User: What chemical problem does a nanobody face at this site on CutA, the divalent-cation tolerance protein of Tepidimonas charontis?

The target is: MRLDPPNPSDPPGASIVVVLTTVAQRQQAQTLARALVEQRLAACAQIDAIESVYHWDGALQQEPEYRLWLKTTAERVPAAVAALRAQHPYTLPQIVVLAAQASTDYARWVGAQVQP

The starting nanobody is: DVQLVESGGGSVQAGGSLRLSCAASGRTSSLHMMAWFRQAPGKEREFVVAILLQLDFISYADSVKGRFTISVDNAKDTVYLQMNSLKPEDTAVYYCAAYDLFSESGPVPSYWGLGTQVTVSS

The predicted pose of the binder on its target:
Amino acid sequence: MRLDPPNPSDPPGASIVVVLTTVAQRQQAQTLARALVEQRLAACAQIDAIESVYHWDGALQQEPEYRLWLKTTAERVPAAVAALRAQHPYTLPQIVVLAAQASTDYARWVGAQVQP
Amino acid sequence: DVQLVESGGGSVQAGGSLRLSCAASGRTSSLHMMAWFRQAPGKEREFVVAILLQLDFISYADSVKGRFTISVDNAKDTVYLQMNSLKPEDTAVYYCAAYDLFSESGPVPSYWGLGTQVTVSS
């Protein structure tokens, strides 16, 4: 734990990256989650059931999907995104990258878990 | 295509400072992330710092936190690495790298510069 004042160039707390993707079936989400964590591309992969509303084929669609929240670092993001693209069941997968602040201990744990 | 050209390397005594530049040209609007890597003789290339360009989100390797600062001049498509409190262990060739995260380039940077030498003497 740092006791010194924060460096002005550092963000408050520690930083992690969250990668989001969505699949149609729970088993697809589970398969991706295990693959990314086993390959140390994400420290944690969380799955939630969602409802998606969007236009497709000229009509408004509403259907259940499953969303993955992958916790990782900026260093590992390119490999995580590449692995998602390679293994994703959709032809046009949603892959969204978010910057996030986390507690120092959690960010350190994330960094340790995604060491190759 | 994108080309990356590093500059600003050189020799400095321990405790000194250097500022590296990485000028990007070509189709730079497709870039999502830029990074600096370094490679000392006989060692593997190691991560130094990355910036997620559109998010202004920066992540430093632990070995350089508090000493190095990355910044971006979007008007010039140039990334800078300010290196302060340099140590002999920072001696390496420093490479600028750029990513089109959502293209088919895979897990490695889409583009690399040729590198610039940094030498820190005791």

Reply: It has to cover a shallow, greasy surface while accommodating charges at the edges. The target offers a helix bearing Ala74, Val77, Pro78, Val81 and Ala82, with charged Glu75 and Arg85, beside strands bearing Ser15, Val17, Val97 and Ala99. All structures and binding outcomes here are computed predictions, not measurements.

Numbering is sequential along each chain. Every change is in the nanobody, and each design is compared with its parent, the best design so far.

User: What happens with Tyr99Phe and Phe102Tyr in CDR3?

Reply: Predicted binding is weaker. In the parent, Tyr99 rests on target Pro78, and Phe102 lies against target Val81, Ile95 and Val97. One ring loses a hydroxyl and the other gains one in greasy surroundings, but the modelled complex is too uncertain to blame either.

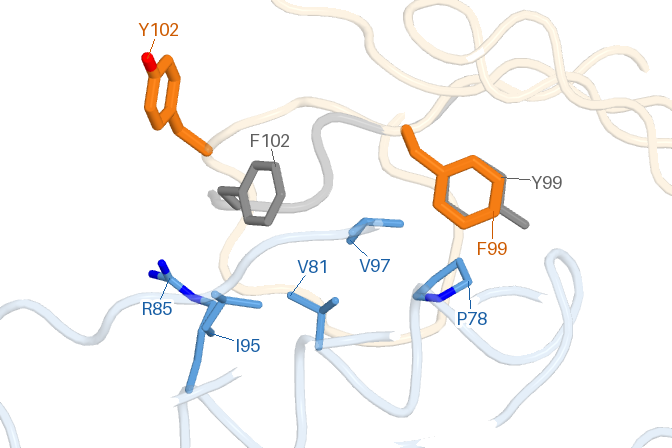
Tyr99Phe and Phe102Tyr are overlaid on the parent's pose near target Pro78, Val81 and Ile95, with old side chains gray, new ones orange and target residues blue. Only one of the repeated predictions is pictured each time, with dashes for its possible hydrogen bonds; the text goes by what most predictions agree on, which may be fewer bonds.

User: And Leu101Asp with Phe102Gln?

Reply: This design scores about level with the parent, which stays. It docks differently: Asp101 trades leucine's contacts with target Val77 and Pro78 for a salt bridge to target Arg85, while Gln102 finds no lasting partner. The charge pair may offset the lost hydrophobic contact.

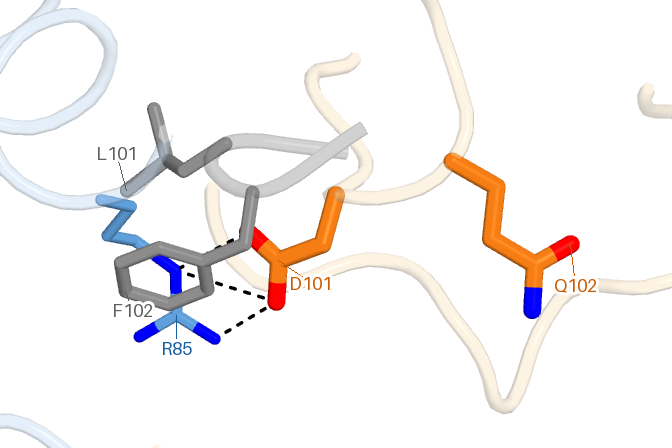
Leu101Asp and Phe102Gln appear near target Arg85, with the parent overlaid on the new pose.

User: What about Glu104Tyr, further along CDR3?

Reply: It scores below the parent. Glu104 only grazes target Arg85, and the tyrosine version cannot be placed reliably. Losing a negative charge near that arginine may be the cost.

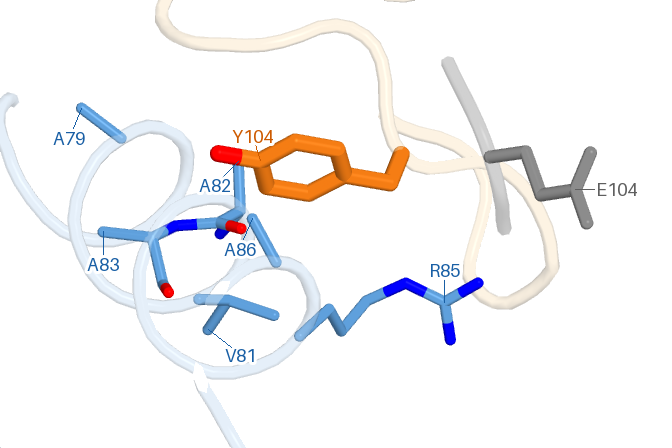
Glu104Tyr is overlaid on the parent's pose near target Ala82, Arg85 and Ala86.

User: How do Met33Trp, Phe57Tyr and Ser103Leu fare?

Reply: Together they weaken predicted binding, leaving no dependable pose. In the parent, Met33 in CDR1 touches target Pro78, Phe57 in CDR2 covers the target strands, and Ser103's backbone hydrogen-bonds to target Arg85. All three grow, so crowding is possible.

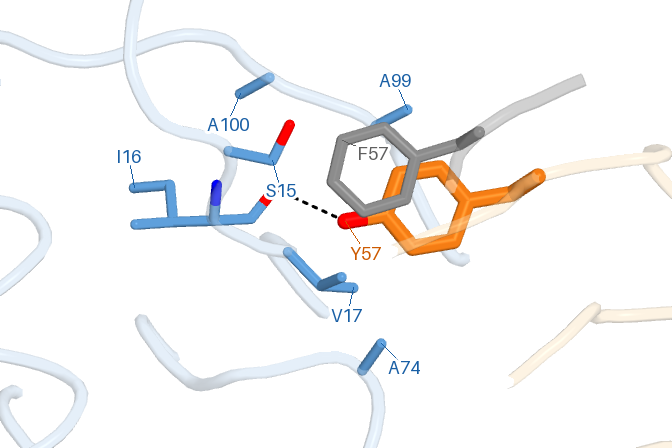
Phe57Tyr is shown by target Ser15, Ile16, Val17 and Ala99.

User: What does Pro109Lys do in CDR3?

Reply: Predicted binding is much stronger, and this becomes the parent. Neither residue contacts the target steadily, but the loop's contacts shift. Gly106's backbone gains a hydrogen bond to target Arg85, and Val108 settles on target Val81 and Ala82. Phe102 loses its backbone bond to that arginine, and Pro107 leaves target Ala79 and Ala82. Removing proline's rigid ring plausibly lets the loop fit the helix better.

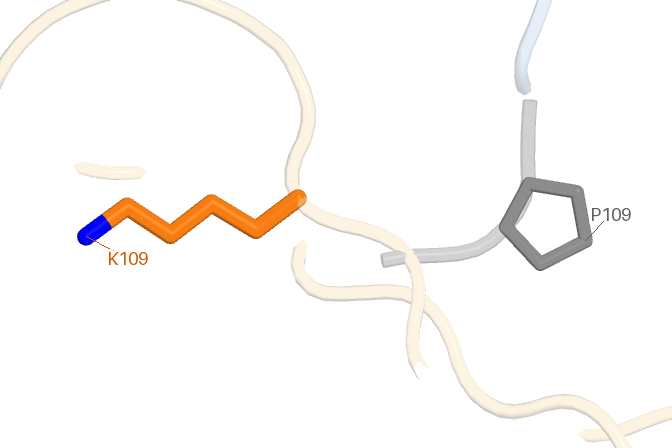
Pro109Lys is shown with the parent overlaid on the new pose and no target residue close enough to draw.

User: How about Ser59Tyr with Phe102Asp?

Reply: The pair scores far below the new parent, and its placement is uncertain. Ser59 in CDR2 brushes target Ala74, where tyrosine may not fit, and aspartate puts a charge where Phe102 meets target Ile95. Either could be responsible.

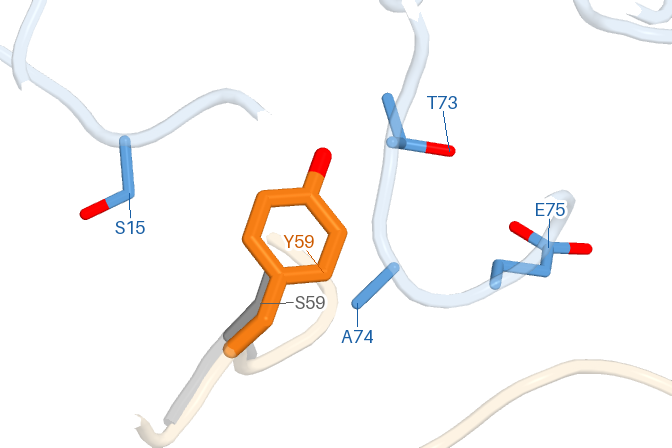
Ser59Tyr is shown near target Thr73, Ala74 and Glu75.

User: And Phe57Gly with Ser59Asp?

Reply: Predicted binding is much weaker, with no trustworthy pose. Glycine removes the ring covering target Ser15, Val17 and Ala99, while aspartate brings a charge beside target Ala74. Both look chemically costly.

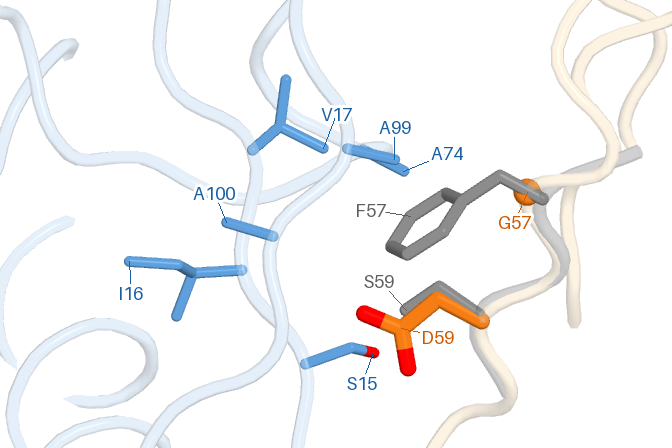
Phe57Gly and Ser59Asp are overlaid on the parent's pose near target Val17, Ala74 and Ala99.

User: What comes of Met33Leu, Ile58Thr and Ser103Ile?

Reply: The design scores below the parent. Leu33 keeps target Pro78 and adds Val77, and nanobody Ala50 reaches target Ala74. Position 58 stays off the interface, and Ile103 keeps the backbone bond to target Arg85. These contacts don't explain the decline.

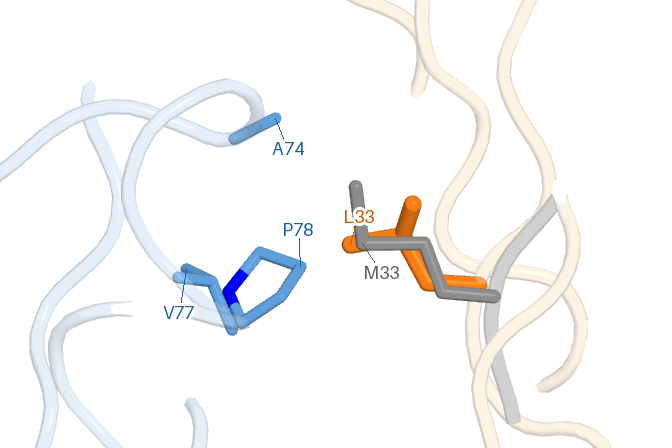
Met33Leu is shown beside target Ala74, Val77 and Pro78.

User: What about Met33Tyr, Leu101Val and Ser103Glu?

Reply: Predicted binding comes out weaker. Tyr33 keeps target Pro78 and adds packing and a hydrogen bond to the backbone of target Ala74. Val101 and Glu103 both bond to target Arg85 through their backbones. However, the shorter Val101 loses target Val77, and Phe102 leaves target Ile95, which may outweigh the gains.

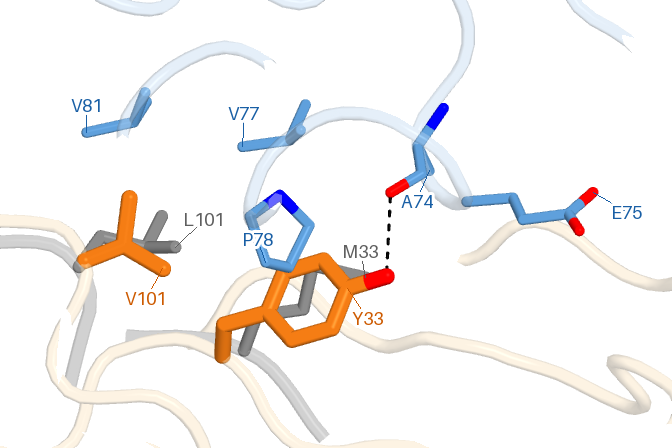
Leu101Val and Met33Tyr are shown by target Ala74, Val77 and Pro78.

User: And Met33Tyr with Gly106Tyr and Pro107Tyr?

Reply: This scores below the parent. Tyr33 again bonds to target Ala74, but the two CDR3 tyrosines only skim the target around Arg85. Position 106 loses its backbone bond to that arginine, a possible cost that the added rings do little to repay.

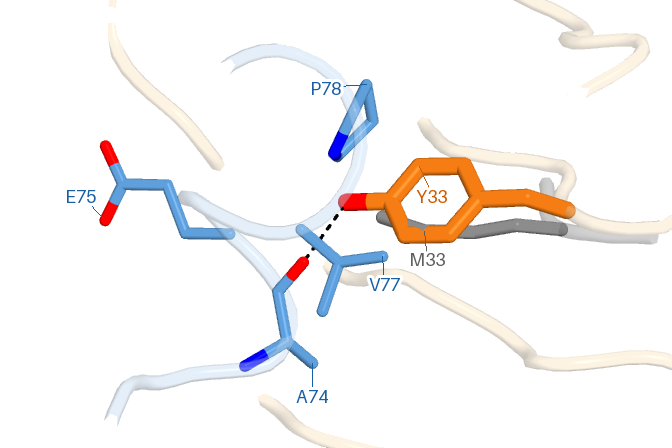
Met33Tyr is shown near target Ala74, Glu75 and Pro78.

User: What does Tyr99Trp do alone?

Reply: Predicted binding is essentially unchanged, so the parent stays. Tryptophan rests on target Pro78 as tyrosine does. Either flat aromatic face seems to suit the proline ring.

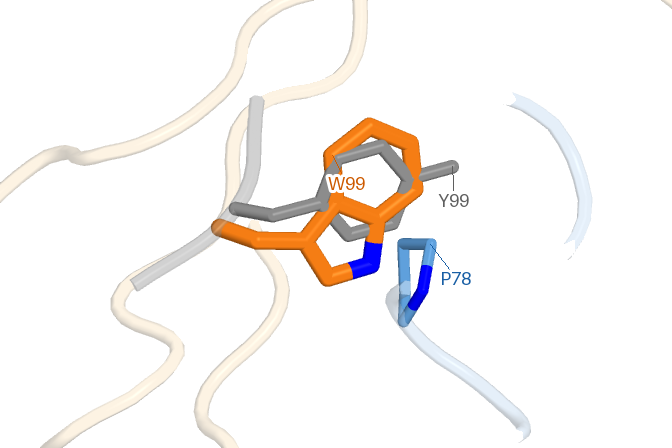
Tyr99Trp is shown against target Pro78.

User: How do Ser59Asp and Pro107Ile fare?

Reply: They score far below the parent and give no reliable complex. The original residues only lightly touch target Ala74 and Arg85, respectively. A charge beside the alanine or a reshaped CDR3 could be the trouble.

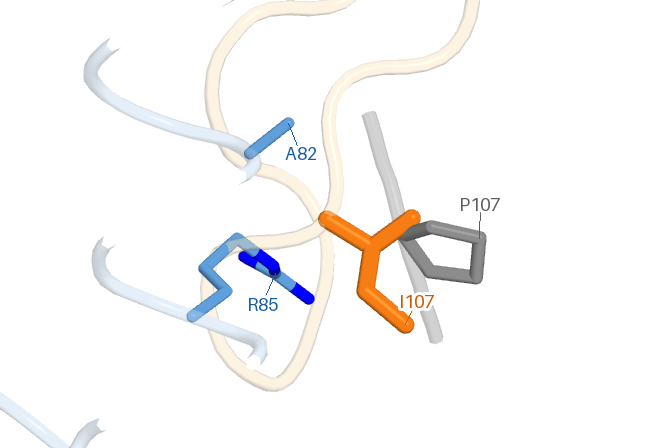
Pro107Ile is overlaid on the parent's pose near target Ala82 and Arg85.

User: And Tyr99Leu alone?

Reply: Predicted binding becomes much weaker, and the docking is uncertain. Leucine is hydrophobic but lacks the broad face that tyrosine and tryptophan present to target Pro78. Greasiness alone appears insufficient here.

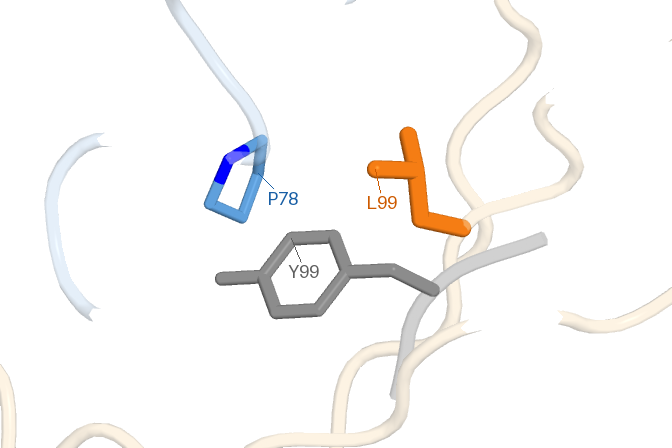
Tyr99Leu is shown near target Pro78.

User: What about Phe57Leu, Ser59Ala and Leu101Pro?

Reply: The trio scores far below the parent, without a credible pose. It removes the ring over the target strands, a hydroxyl near target Ala74, and the leucine on target Val77 and Pro78. Proline also constrains the CDR3 backbone. These effects cannot be separated.

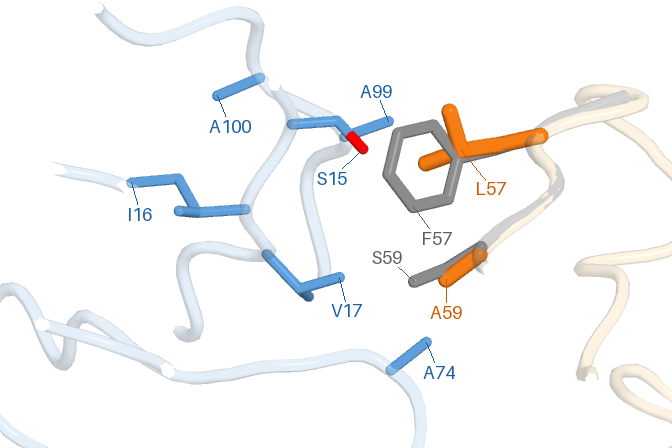
Phe57Leu and Ser59Ala are overlaid on the parent's pose near target Val17, Ala74 and Ala99.

User: What happens with Met34Val, Pro107Val and Ser110Glu?

Reply: Predicted binding is stronger, and all three carry forward. The pose shifts, although positions 34 in CDR1 and 110 in CDR3 stay off the target, and Val107 grazes target Arg85 as proline does. The contacts don't account for the gain, though altered loop shape might.

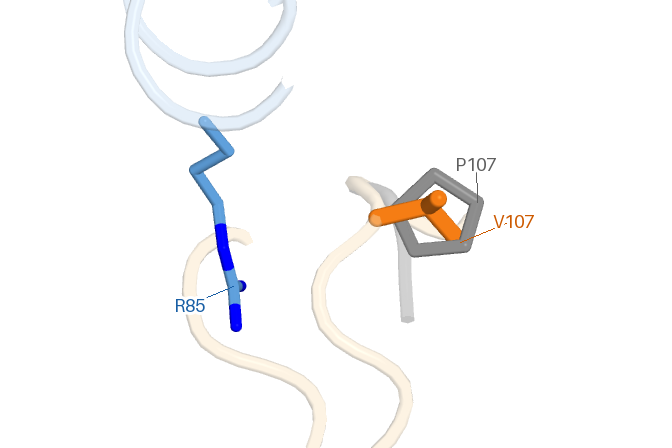
Pro107Val is shown near target Arg85.

User: And Ile51Met, Phe57Glu and Gly106Ser?

Reply: This design scores far below the new parent, in a shifted pose. Glu57 hydrogen-bonds to target Ser15 and keeps Ala99 but loses Val17. Position 51 remains off the interface, and Ser106 retains the backbone bond to target Arg85. A carboxylate is probably a poor substitute for a ring on these greasy strands.

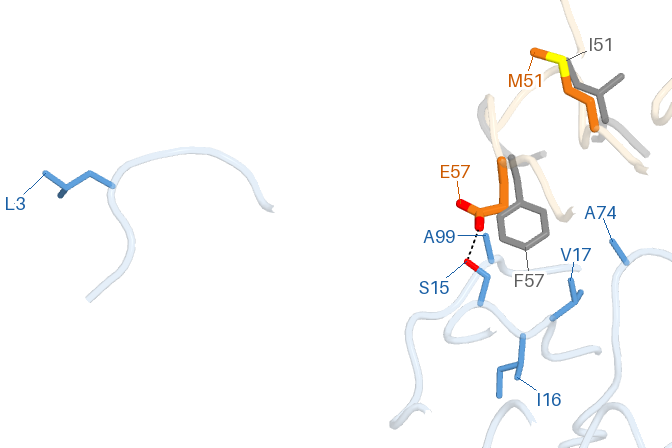
Phe57Glu and Ile51Met are shown near target Ser15, Val17 and Ala99.

User: How does Tyr99Trp fare in this parent?

Reply: It again scores about the same and is not kept. The pose moves, but the ring stays on target Pro78, so the extra size brings no evident benefit.

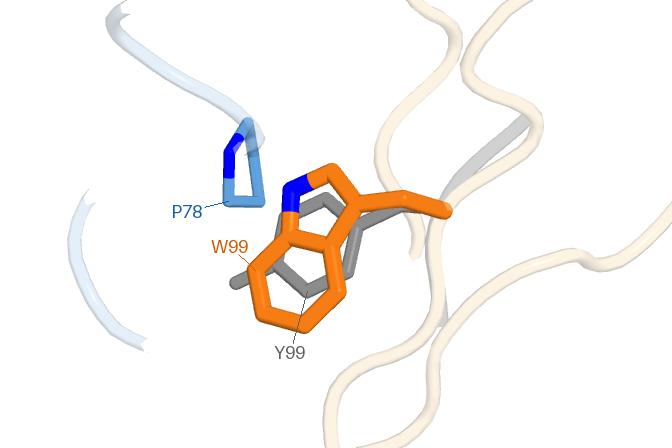
Tyr99Trp is shown beside target Pro78.

User: What about His32Asn with Leu52Phe?

Reply: The pair scores above the parent and replaces it. Leu52 in CDR2 scarcely reaches target Val17 and Val97, whereas Phe52 sits against both, plus target Ala74 and Val77. Phe102 also gains target Val97. Filling the hydrophobic space between helix and strands is the likely reason, though position 32 in CDR1, off the interface before and after, may help indirectly.

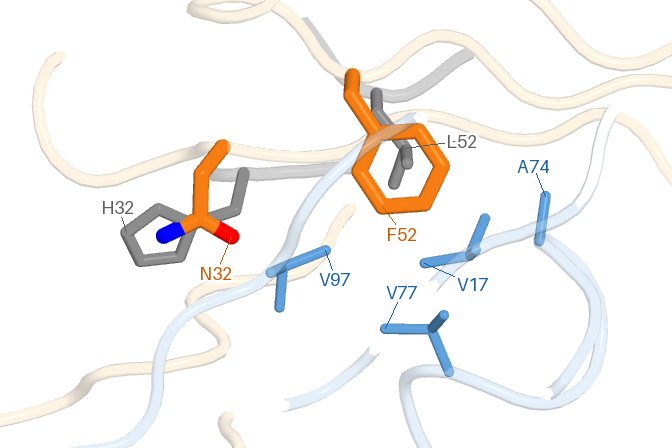
Leu52Phe and His32Asn are shown with target Val17, Ala74, Val77 and Val97.

User: And Phe57Val, Ile58Val and Gly106Lys?

Reply: Predicted binding is weaker, and the pose shifts. Val57 keeps target Ala99 but loses Ser15 and Val17, and position 58 still makes no steady contact. Lys106 keeps the backbone bond to target Arg85 and adds a hydrogen bond to the backbone of target Thr91. That apparently fails to make up for reduced strand coverage.

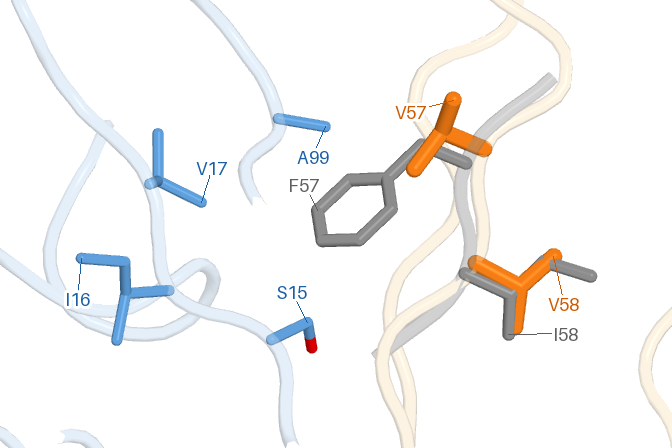
Phe57Val and Ile58Val are shown near target Ser15, Val17 and Ala99.

User: Which design is best overall?

Reply: The one carrying His32Asn, Met34Val, Leu52Phe, Pro107Val, Pro109Lys and Ser110Glu. It scores far above the start, with a confidently modelled interface.

Its sequence is: DVQLVESGGGSVQAGGSLRLSCAASGRTSSLNMVAWFRQAPGKEREFVVAIFLQLDFISYADSVKGRFTISVDNAKDTVYLQMNSLKPEDTAVYYCAAYDLFSESGVVKEYWGLGTQVTVSS

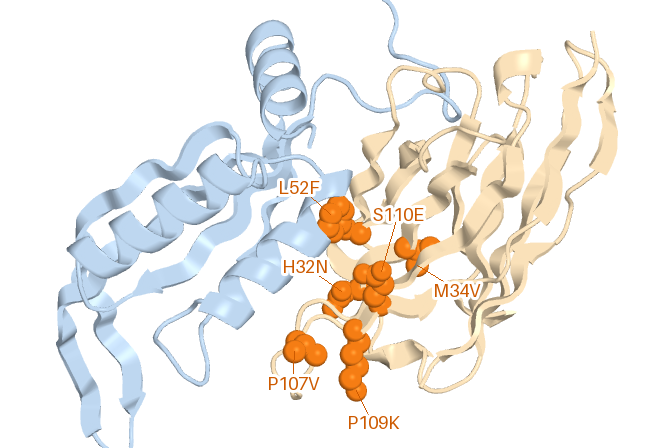
The final complex shows the target in pale blue, the nanobody in pale orange and changed side chains as orange spheres.

User: So what does this target want from a binder?

Reply: The predictions favor broad hydrophobic coverage with backbone hydrogen bonds at the edge. In CDR2, Phe52 bridges the target's helix and strands, and Phe57 covers target Ser15, Val17 and Ala99. Position 99 suits a large aromatic, tyrosine or tryptophan, against target Pro78, which nanobody Met33 and Leu101 also touch. Framework Phe47 rests on target Glu75, Phe102 on target Ile95 and Val97, and Val108 on target Val81 and Ala82.

The backbones of nanobody residues 101, 103 and 106 bond to target Arg85, so CDR3 shape probably matters as much as its side chains. Lysine is favored over proline at 109, despite making no steady contact.

The predictions argue against leucine at 99 and against trading Glu104 for tyrosine. Every design replacing Met33, Phe57 or Ser59 also scores lower, though always with other changes present. An added hydrogen bond is a poor guide by itself, especially when hydrophobic contact is lost to make it.